# A nanobody interface with Roseburia acylphosphatase

The target is an acylphosphatase from Roseburia.

Target sequence: MEIRQHLNVYGRVQGVGFRYRAKRMADALELTGTVRNMEDGSVELEVQGDDRLIEEYIDRLCHSSYIFVSRIERCDREPVSEQDFRILDYY

Starting nanobody, numbered sequentially along its chain: QVQLVESGGALVQPGGSLRLSCAASGFIVADVTMRWYRQAPGKEREWVAGMFRLTGIPSYEDSVKGRFTISRDDARNTVYLQMNSLKPEDTAVYYCNVLGDEMYWGQGTQVTVSS

This is the structural model for those sequences.
């Protein structure tokens, strides 16, 4: 089932390659969405695709010895028409 | 209410073994990815091991592969970390972790490896 989730990701997640890892893994799992750094040091992530693949995606993001995800807050969003996963700058 | 309680931490000599337990309530451990993390003094918390919910396949951080084994007992709703060939570098507080709508952590259990 295709779904979209919004995640706020906290921890040692900026300046550690998190956004590039998020894009690489999304592309590998054929997920679409966006990732951006937030001013408070967190990362905002939106991911869309098959609901089971989204759960695997999040698990893989957490399984890193260098990136430390200490807290995630997530909720559902309405799916949108999009074709890729993009790294966004602030905004 | 989700609750995770770690136990089994102790002082052990290098080369020794120890089994940690993470007793869970408020969810079924077989339905989620369960993870172990550790935090050494003066260092940041790091991922150690996980068991994927979809496949039940374990995964490990490179420095513990072949020495640590994650497992679960569905009847007791408990996840274990068997730690063998312990080294001083394994000294840390060990935490179990699960992700629902948010992340949940246990209180941690202290493992000290010292000669």
């Amino acid at each position: 089932m295709e779904i979209r989730q919004h995640l706020n990701v906290y921890g040692r997640v900026q300046g550690v390659g998190f956004r590039y890892r998020a894009k690489r893994m999304a592309d590998a799992l054929e997920l679409t969405g966006t990732v951006r750094n937030m001013e408070d040091g967190s990362v905002e992530l939106e991911v869309q695709g098959d609901d089971r693949l989204i759960e695997e995606y999040i698990d893989r993001l957490c399984h890193s010895s260098y990136i430390f995800v200490s807290r995630i807050e997530r909720c559902d969003r309405e799916p949108v028409s999009e074709q890729d996963f993009r790294i966004l700058d602030y905004y | 209410q989700v609750q995770l309680v770690e136990s089994g931490g102790a002082l052990v000599q290098p080369g020794g073994s120890l089994r940690l337990s993470c007793a869970a309530s408020g969810f079924i451990v077989a339905d989620v990815t369960m993870r172990w993390y550790r935090q050494a003094p003066g260092k940041e918390r790091e991922w150690v091991a996980g068991m994927f919910r979809l496949t039940g396949i374990p995964s490990y951080e490179d420095s513990v592969k072949g020495r640590f084994t994650i497992s679960r007992d569905d009847a007791r709703n408990t996840v274990y970390l068997q730690m063998n060939s312990l080294k001083p570098e394994d000294t840390a507080v060990y935490y179990c972790n699960v992700l629902g709508d948010e992340m949940y952590w246990g209180q941690g259990t202290q493992v000290t490896v010292s000669s």

Nothing here is measured experimentally: all structures and effects on binding are computational predictions.

## The margins of CDR2 and CDR3

Step 1 makes the binder replacements S59T and D101S, a pair predicted to be harmless. In CDR2, Thr59 retains a hydroxyl and with it the hydrogen bond to target His63. In CDR3, Asp101 only grazes target Ile72, Glu73 and Arg74, and serine grazes just Arg74. The starting design remains the template, the best design so far and the basis for each new step.

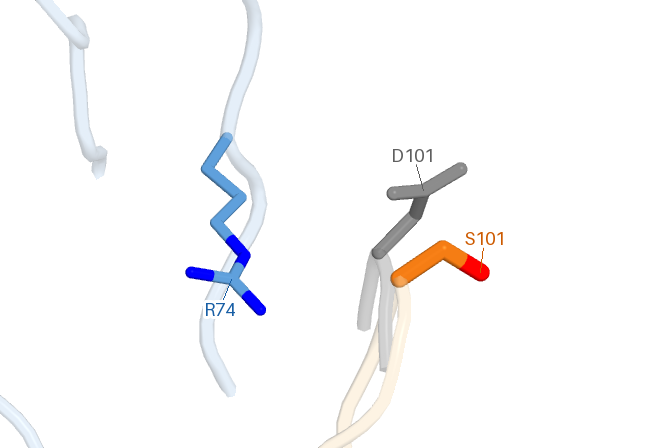
D101S near target Arg74, with the old side chain in gray, the new one in orange and target residues in blue. Throughout, dashed lines are the polar contacts of just the one model drawn; some don't hold up in repeat predictions, and the text doesn't count them.

## Binder position 35 and the surrounding loops

In step 2, R35T with F52E is predicted to be harmful. Binder Arg35, in CDR1, forms a salt bridge with target Asp59, lies against Cys62 and His63, and hydrogen-bonds to the latter. Binder Phe52, in CDR2, covers target Asp59 and His63. The variant has no reliable placement, but trading a positive charge for a negative one near an aspartate plausibly suits this helix poorly.

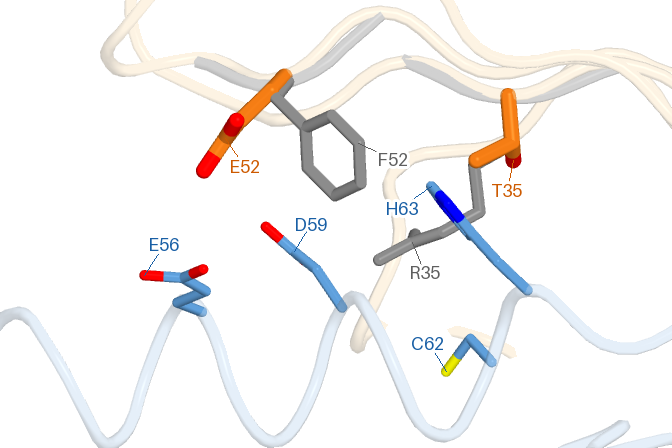
R35T and F52E laid onto the template's pose, with target Glu56, Asp59, Cys62 and His63.

Step 3 combines L99I and G100D in CDR3, and the prediction is again harmful. Binder Leu99 rests on target Ile72 and Arg74, while the backbone of binder Gly100 hydrogen-bonds to Arg74. Losing glycine's flexibility could disturb that arrangement, although the new pose is too uncertain to tell.

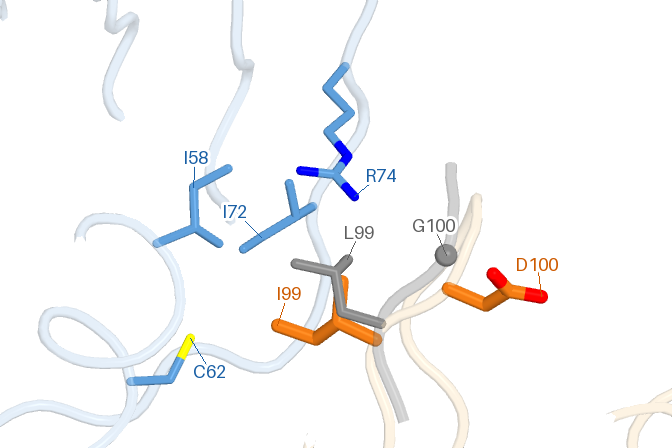
L99I and G100D with target Ile58, Cys62, Ile72 and Arg74.

R35Q and L99W, in step 4, are also predicted to be harmful together. Glutamine cannot form the salt bridge to target Asp59, and tryptophan is much bulkier than the leucine beside target Ile72. Either might explain why no convincing complex emerges.

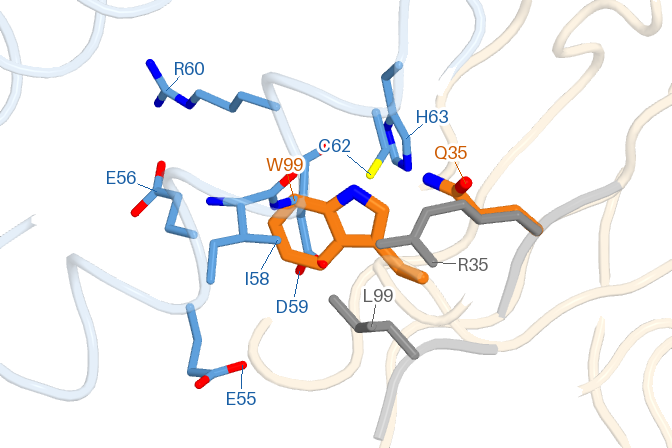
L99W and R35Q laid onto the template's pose, with target Glu55, Ile58, Asp59, Cys62 and His63 among the residues drawn.

Step 5 pairs L99I with E102R and is predicted to be helpful. The contacts do not show why. Binder Ile99 only brushes target Ile58, Cys62, Ile72 and Arg74, position 102 just skims target Ile72 before and after, and binder Arg35 loses its packing against target Cys62. The charge reversal at 102 might suit the nearby target Glu73, but it is not tested alone. Both replacements enter the template.

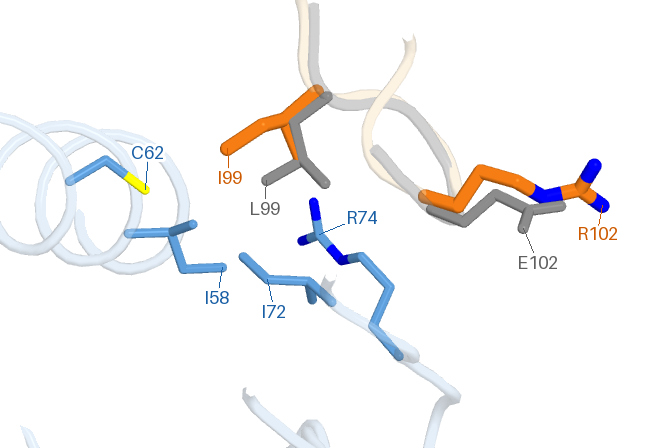
L99I and E102R with target Ile58, Cys62, Ile72 and Arg74.

For step 6, R35K with G50F, the predicted effect is harmful, and the binder's position becomes uncertain. Lysine keeps the positive charge but lacks arginine's reach and its broad hydrogen-bonding group, which engages target Asp59 and His63. Binder Gly50, in CDR2, lies just within reach of target His63, so a ring there may crowd the interface.

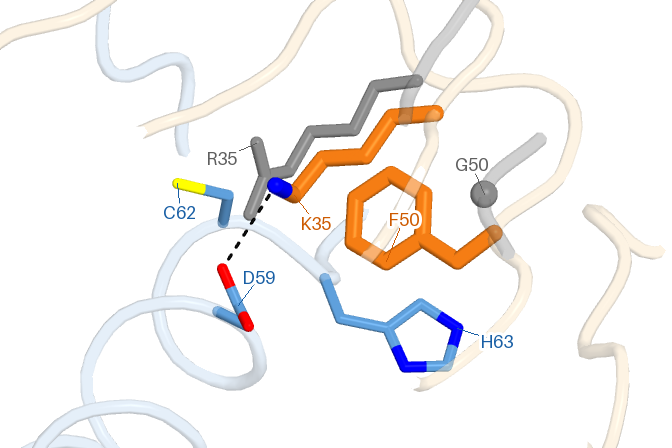
R35K and G50F with target Asp59, Cys62 and His63.

## CDR2 and the target helix

Step 7 introduces F52L and D101Y, predicted to be strongly harmful. In the template, binder Phe52 spans target Asp59, Arg60 and His63, and binder Asp101 sits at the fringe of target Ile72 and Arg74. One side chain shrinks and the other grows, but without a dependable pose neither can be blamed.

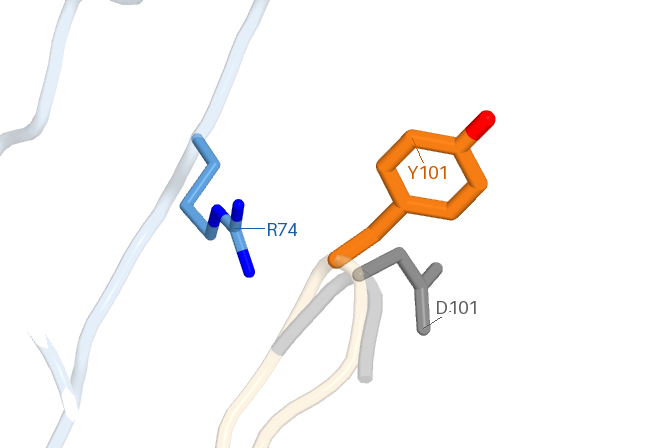
D101Y beside target Arg74.

Step 8 combines F52L with P58L and is predicted to be strongly helpful. Binder Leu52 shifts along the helix to lie against target Glu56 and Asp59. Binder position 58, also in CDR2, has no persistent target contact as either residue, so removing the rigid proline may act through loop shape.

The surrounding contacts also rearrange. Binder Arg35 regains packing with target Cys62, while the binder's framework residues Tyr37 and Trp47 gain hydrogen bonds to the target's Cys62 backbone and His63, respectively. Binder Thr33 loses its hydrogen bond to target Asp59, and binder Arg35 and Tyr37 lose packing with target His63 and Phe68, respectively. Both replacements join the template, and the credit belongs to the pair.

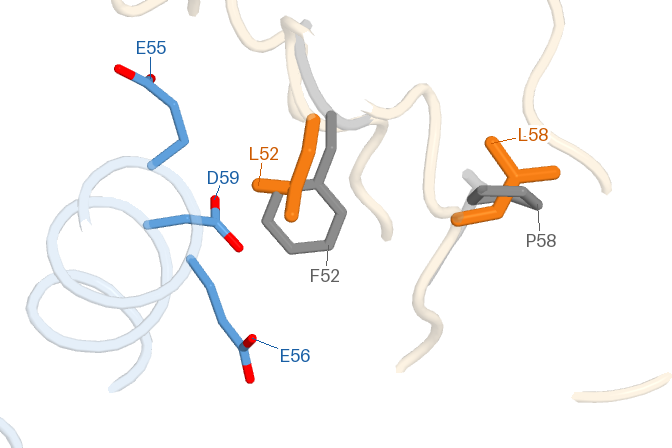
F52L and P58L with target Glu55, Glu56 and Asp59, the old binder laid onto the new pose.

## CDR3 along the target strand

I99L with D101Y, in step 9, is predicted to be harmless. Binder position 99 moves its packing from target Ile58 to Ile72. Binder Tyr101 preserves the backbone-to-backbone hydrogen bond that Asp101 now makes with target Arg74, adds packing along target Arg74, Cys75 and Asp76, and hydrogen-bonds to Asp76. Binder Met103 loses contact with target Val69. The added contacts bring no net predicted gain, and the template stays.

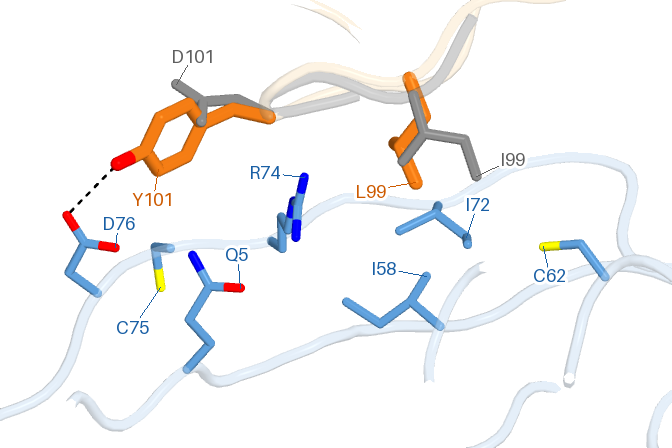
D101Y and I99L with target Ile58, Ile72, Arg74, Cys75 and Asp76 among the residues drawn.

Step 10 tests I99W alone, with a strongly harmful predicted result. Binder Ile99 fits against target Ile58, whereas the tryptophan variant finds no trustworthy pose. The space between the target's helix and strand is probably too small for an indole ring.

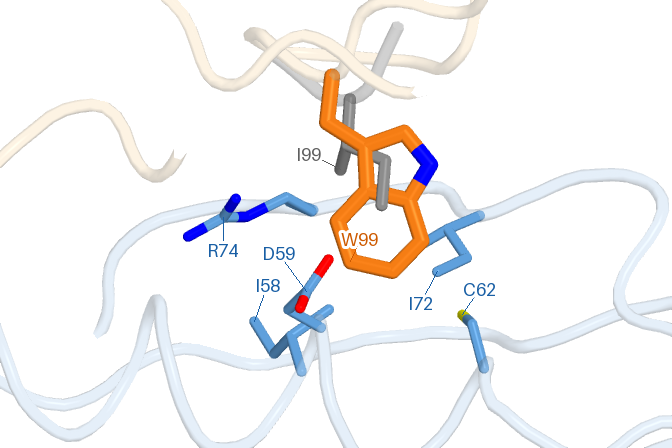
I99W with target Ile58, Asp59, Cys62, Ile72 and Arg74.

In step 11, R53Y and M103Q are together predicted to be strongly harmful. Binder Arg53, in CDR2, forms a salt bridge with target Glu55, despite the like charge of target Arg74 nearby. Binder Met103 lies along target Val69 through Ile72 and shares a backbone hydrogen bond with Ile72. The pair removes a charge and makes a nonpolar side chain polar, and either could account for the unresolved pose.

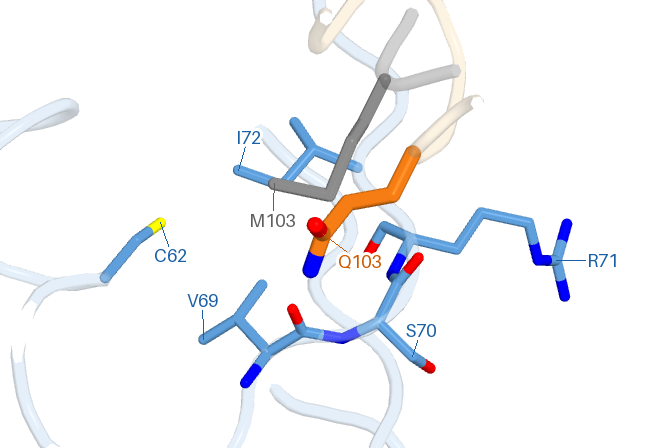
M103Q laid onto the template's pose, with target Cys62, Val69, Ser70, Arg71 and Ile72.

Step 12 makes I99L alone, and this is predicted to be helpful. The binder side chain leaves target Ile58 for Ile72 and Arg74, while binder Met103 gives up target Val69. Leucine branches farther from the backbone than isoleucine, which may let it reach the strand better. The starting Leu99 thus returns to the template. By comparison, Tyr101 appears to cancel this benefit in step 9, and E102R becomes the likelier source of the gain in step 5.

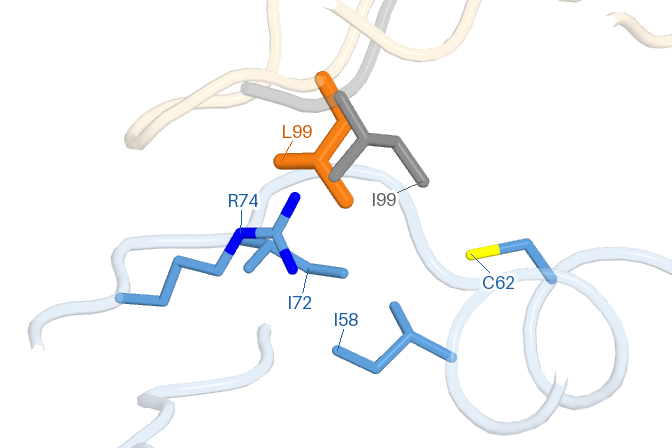
I99L with target Ile58, Cys62, Ile72 and Arg74.

## The interface around binder positions 52 and 99

L52Q, in step 13, is predicted to be harmful. Binder Leu52 rests against target Glu56 and Asp59; glutamine hydrogen-bonds to both and lies against Glu55 and Asp59. These bonds may not repay the cost of stripping water from the polar groups, so even this acidic patch seems to prefer a nonpolar partner here.

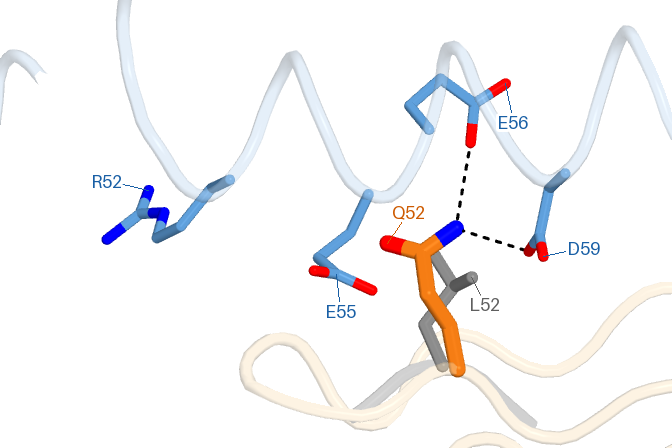
L52Q with target Arg52, Glu55, Glu56 and Asp59.

Step 14, R35A with L99F, yields a strongly harmful prediction and no credible pose. Alanine can supply neither the salt bridge to target Asp59 nor arginine's reach to Cys62. Phenylalanine puts a rigid ring where leucine meets target Ile72 and Arg74. Their separate effects are unknown.

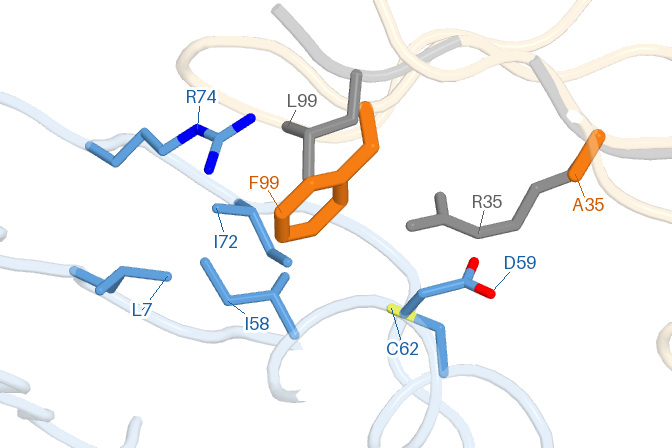
L99F and R35A laid onto the template's pose, with target Leu7, Ile58, Asp59, Cys62, Ile72 and Arg74.

On its own, L99R in step 15 is predicted to be strongly harmful. It substitutes a long, charged side chain for the binder leucine next to target Ile72 and Arg74. The complex is not reliably modelled, but burial of the charge and repulsion from Arg74 are plausible causes.

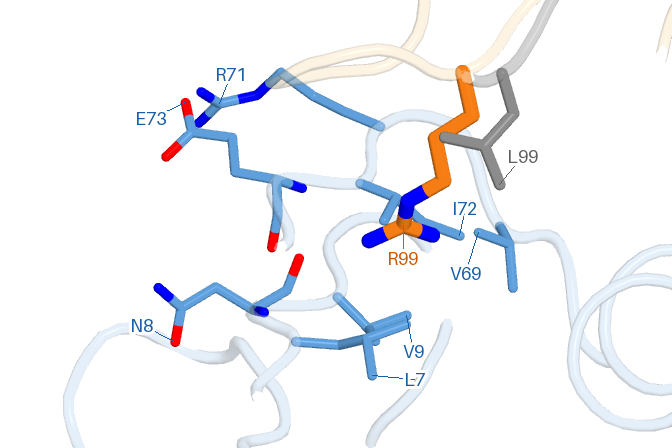
L99R laid onto the template's pose, with target Val69, Arg71, Ile72 and Glu73 among the residues drawn.

Step 16 makes L52I, which is predicted to be harmless. Isoleucine keeps the contacts with target Glu56 and Asp59 and adds Glu55. This binder position seems less sensitive to branching than position 99, and the template keeps leucine.

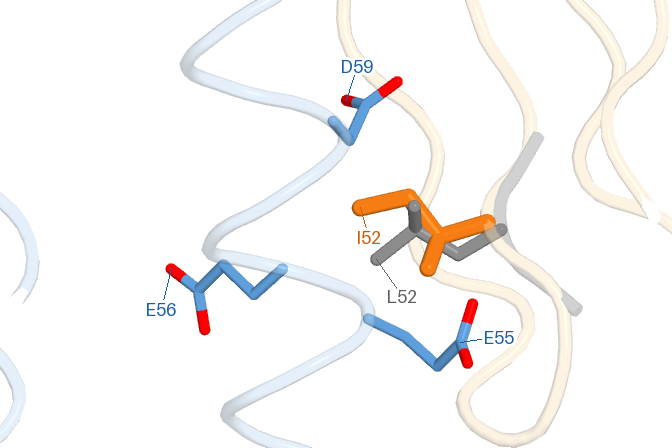
L52I with target Glu55, Glu56 and Asp59.

The prediction for step 17, L52N with G100N, is strongly harmful. Binder Asn52 makes only glancing contact with target Glu55, Glu56 and Asp59, while binder Asn100 retains the backbone hydrogen bond to target Arg74. Binder Leu54 switches from target Asp51 to Arg52, and binder Thr55 loses its contact with that arginine. Looser CDR2 packing is a likely contributor, though a cost from replacing glycine cannot be excluded.

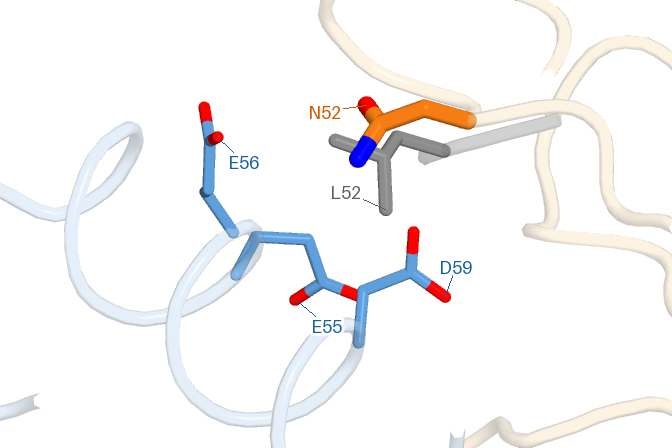
L52N with target Glu55, Glu56 and Asp59.

## CDR1 opposite target Asp59

Step 18 couples R35K with M103G and is predicted to be strongly harmful, leaving the pose undetermined. Lysine may not reproduce arginine's fit against target Asp59 and Cys62. Glycine removes the binder side chain lying along target Ser70, Arg71 and Ile72, and may loosen the backbone pairing with Ile72.

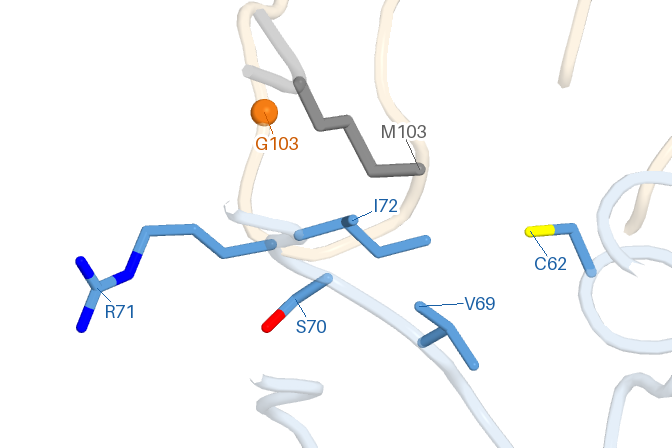
M103G laid onto the template's pose, with target Cys62, Val69, Ser70, Arg71 and Ile72.

R35K with R53S, in step 19, is likewise predicted to be strongly harmful. The pair alters the binder's salt-bridge partner for target Asp59 and removes the one for target Glu55. No firm placement results, which suggests that these charge pairs help position the binder on the helix.

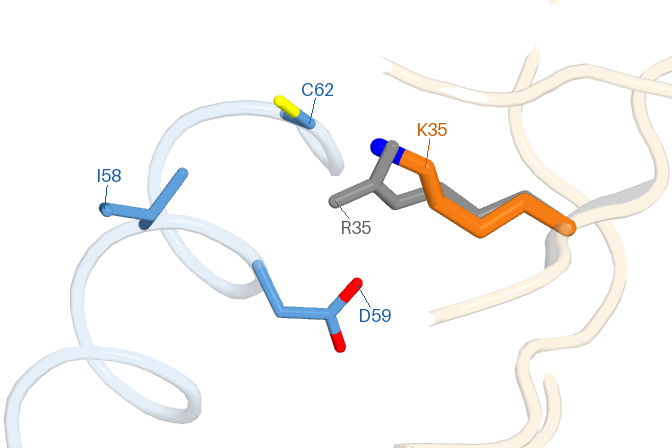
R35K laid onto the template's pose, with target Ile58, Asp59 and Cys62.

## The whole interface

The best design is the template from step 12, carrying F52L, P58L and E102R. It has a confidently modelled interface and is predicted to be far better than the start.

Best design: QVQLVESGGALVQPGGSLRLSCAASGFIVADVTMRWYRQAPGKEREWVAGMLRLTGILSYEDSVKGRFTISRDDARNTVYLQMNSLKPEDTAVYYCNVLGDRMYWGQGTQVTVSS

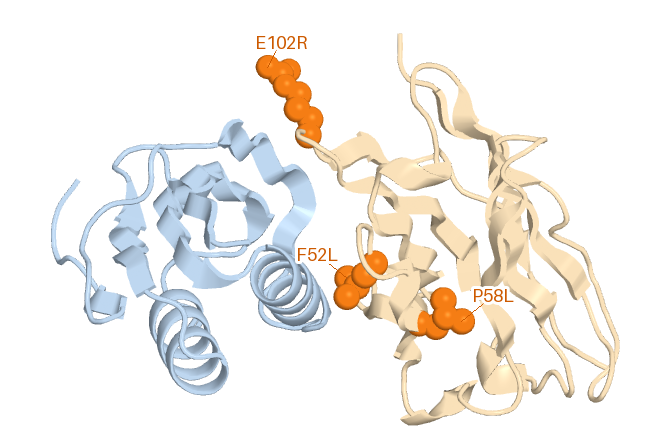
The final complex, with the target in pale blue, the binder in pale orange and side chains that differ from the start as orange spheres.

On the target helix, the predictions favor binder Arg35 opposite Asp59 and Arg53 opposite Glu55. Every variant that changes either arginine fares worse, although each also carries another replacement. Binder position 52 suits leucine or isoleucine alongside Leu58, and polar side chains there are best avoided. Binder Leu54 and Thr55 extend the contact to target Asp51 and Arg52.

On the target strand, the predictions favor leucine at binder position 99, against Ile72 and Arg74. Isoleucine is less favorable, and aromatic or positively charged residues are to be avoided. The backbones of binder positions 100, 101 and 103 hydrogen-bond to this strand. Gly100 and Met103 are worth retaining, though neither is tested alone, and Arg102 lies against target Glu73. Enlarging binder position 101 to tyrosine offers no predicted benefit.

The binder's framework completes the surface: Tyr37 bonds to the backbone of target Cys62, Trp47 meets target His63, Arg45 and Trp105 flank target Phe68, and Glu44 pairs with target Arg12. None of these is varied. Overall, the predictions favor keeping the salt bridges and backbone hydrogen bonds, with medium-sized aliphatic side chains filling the spaces between them.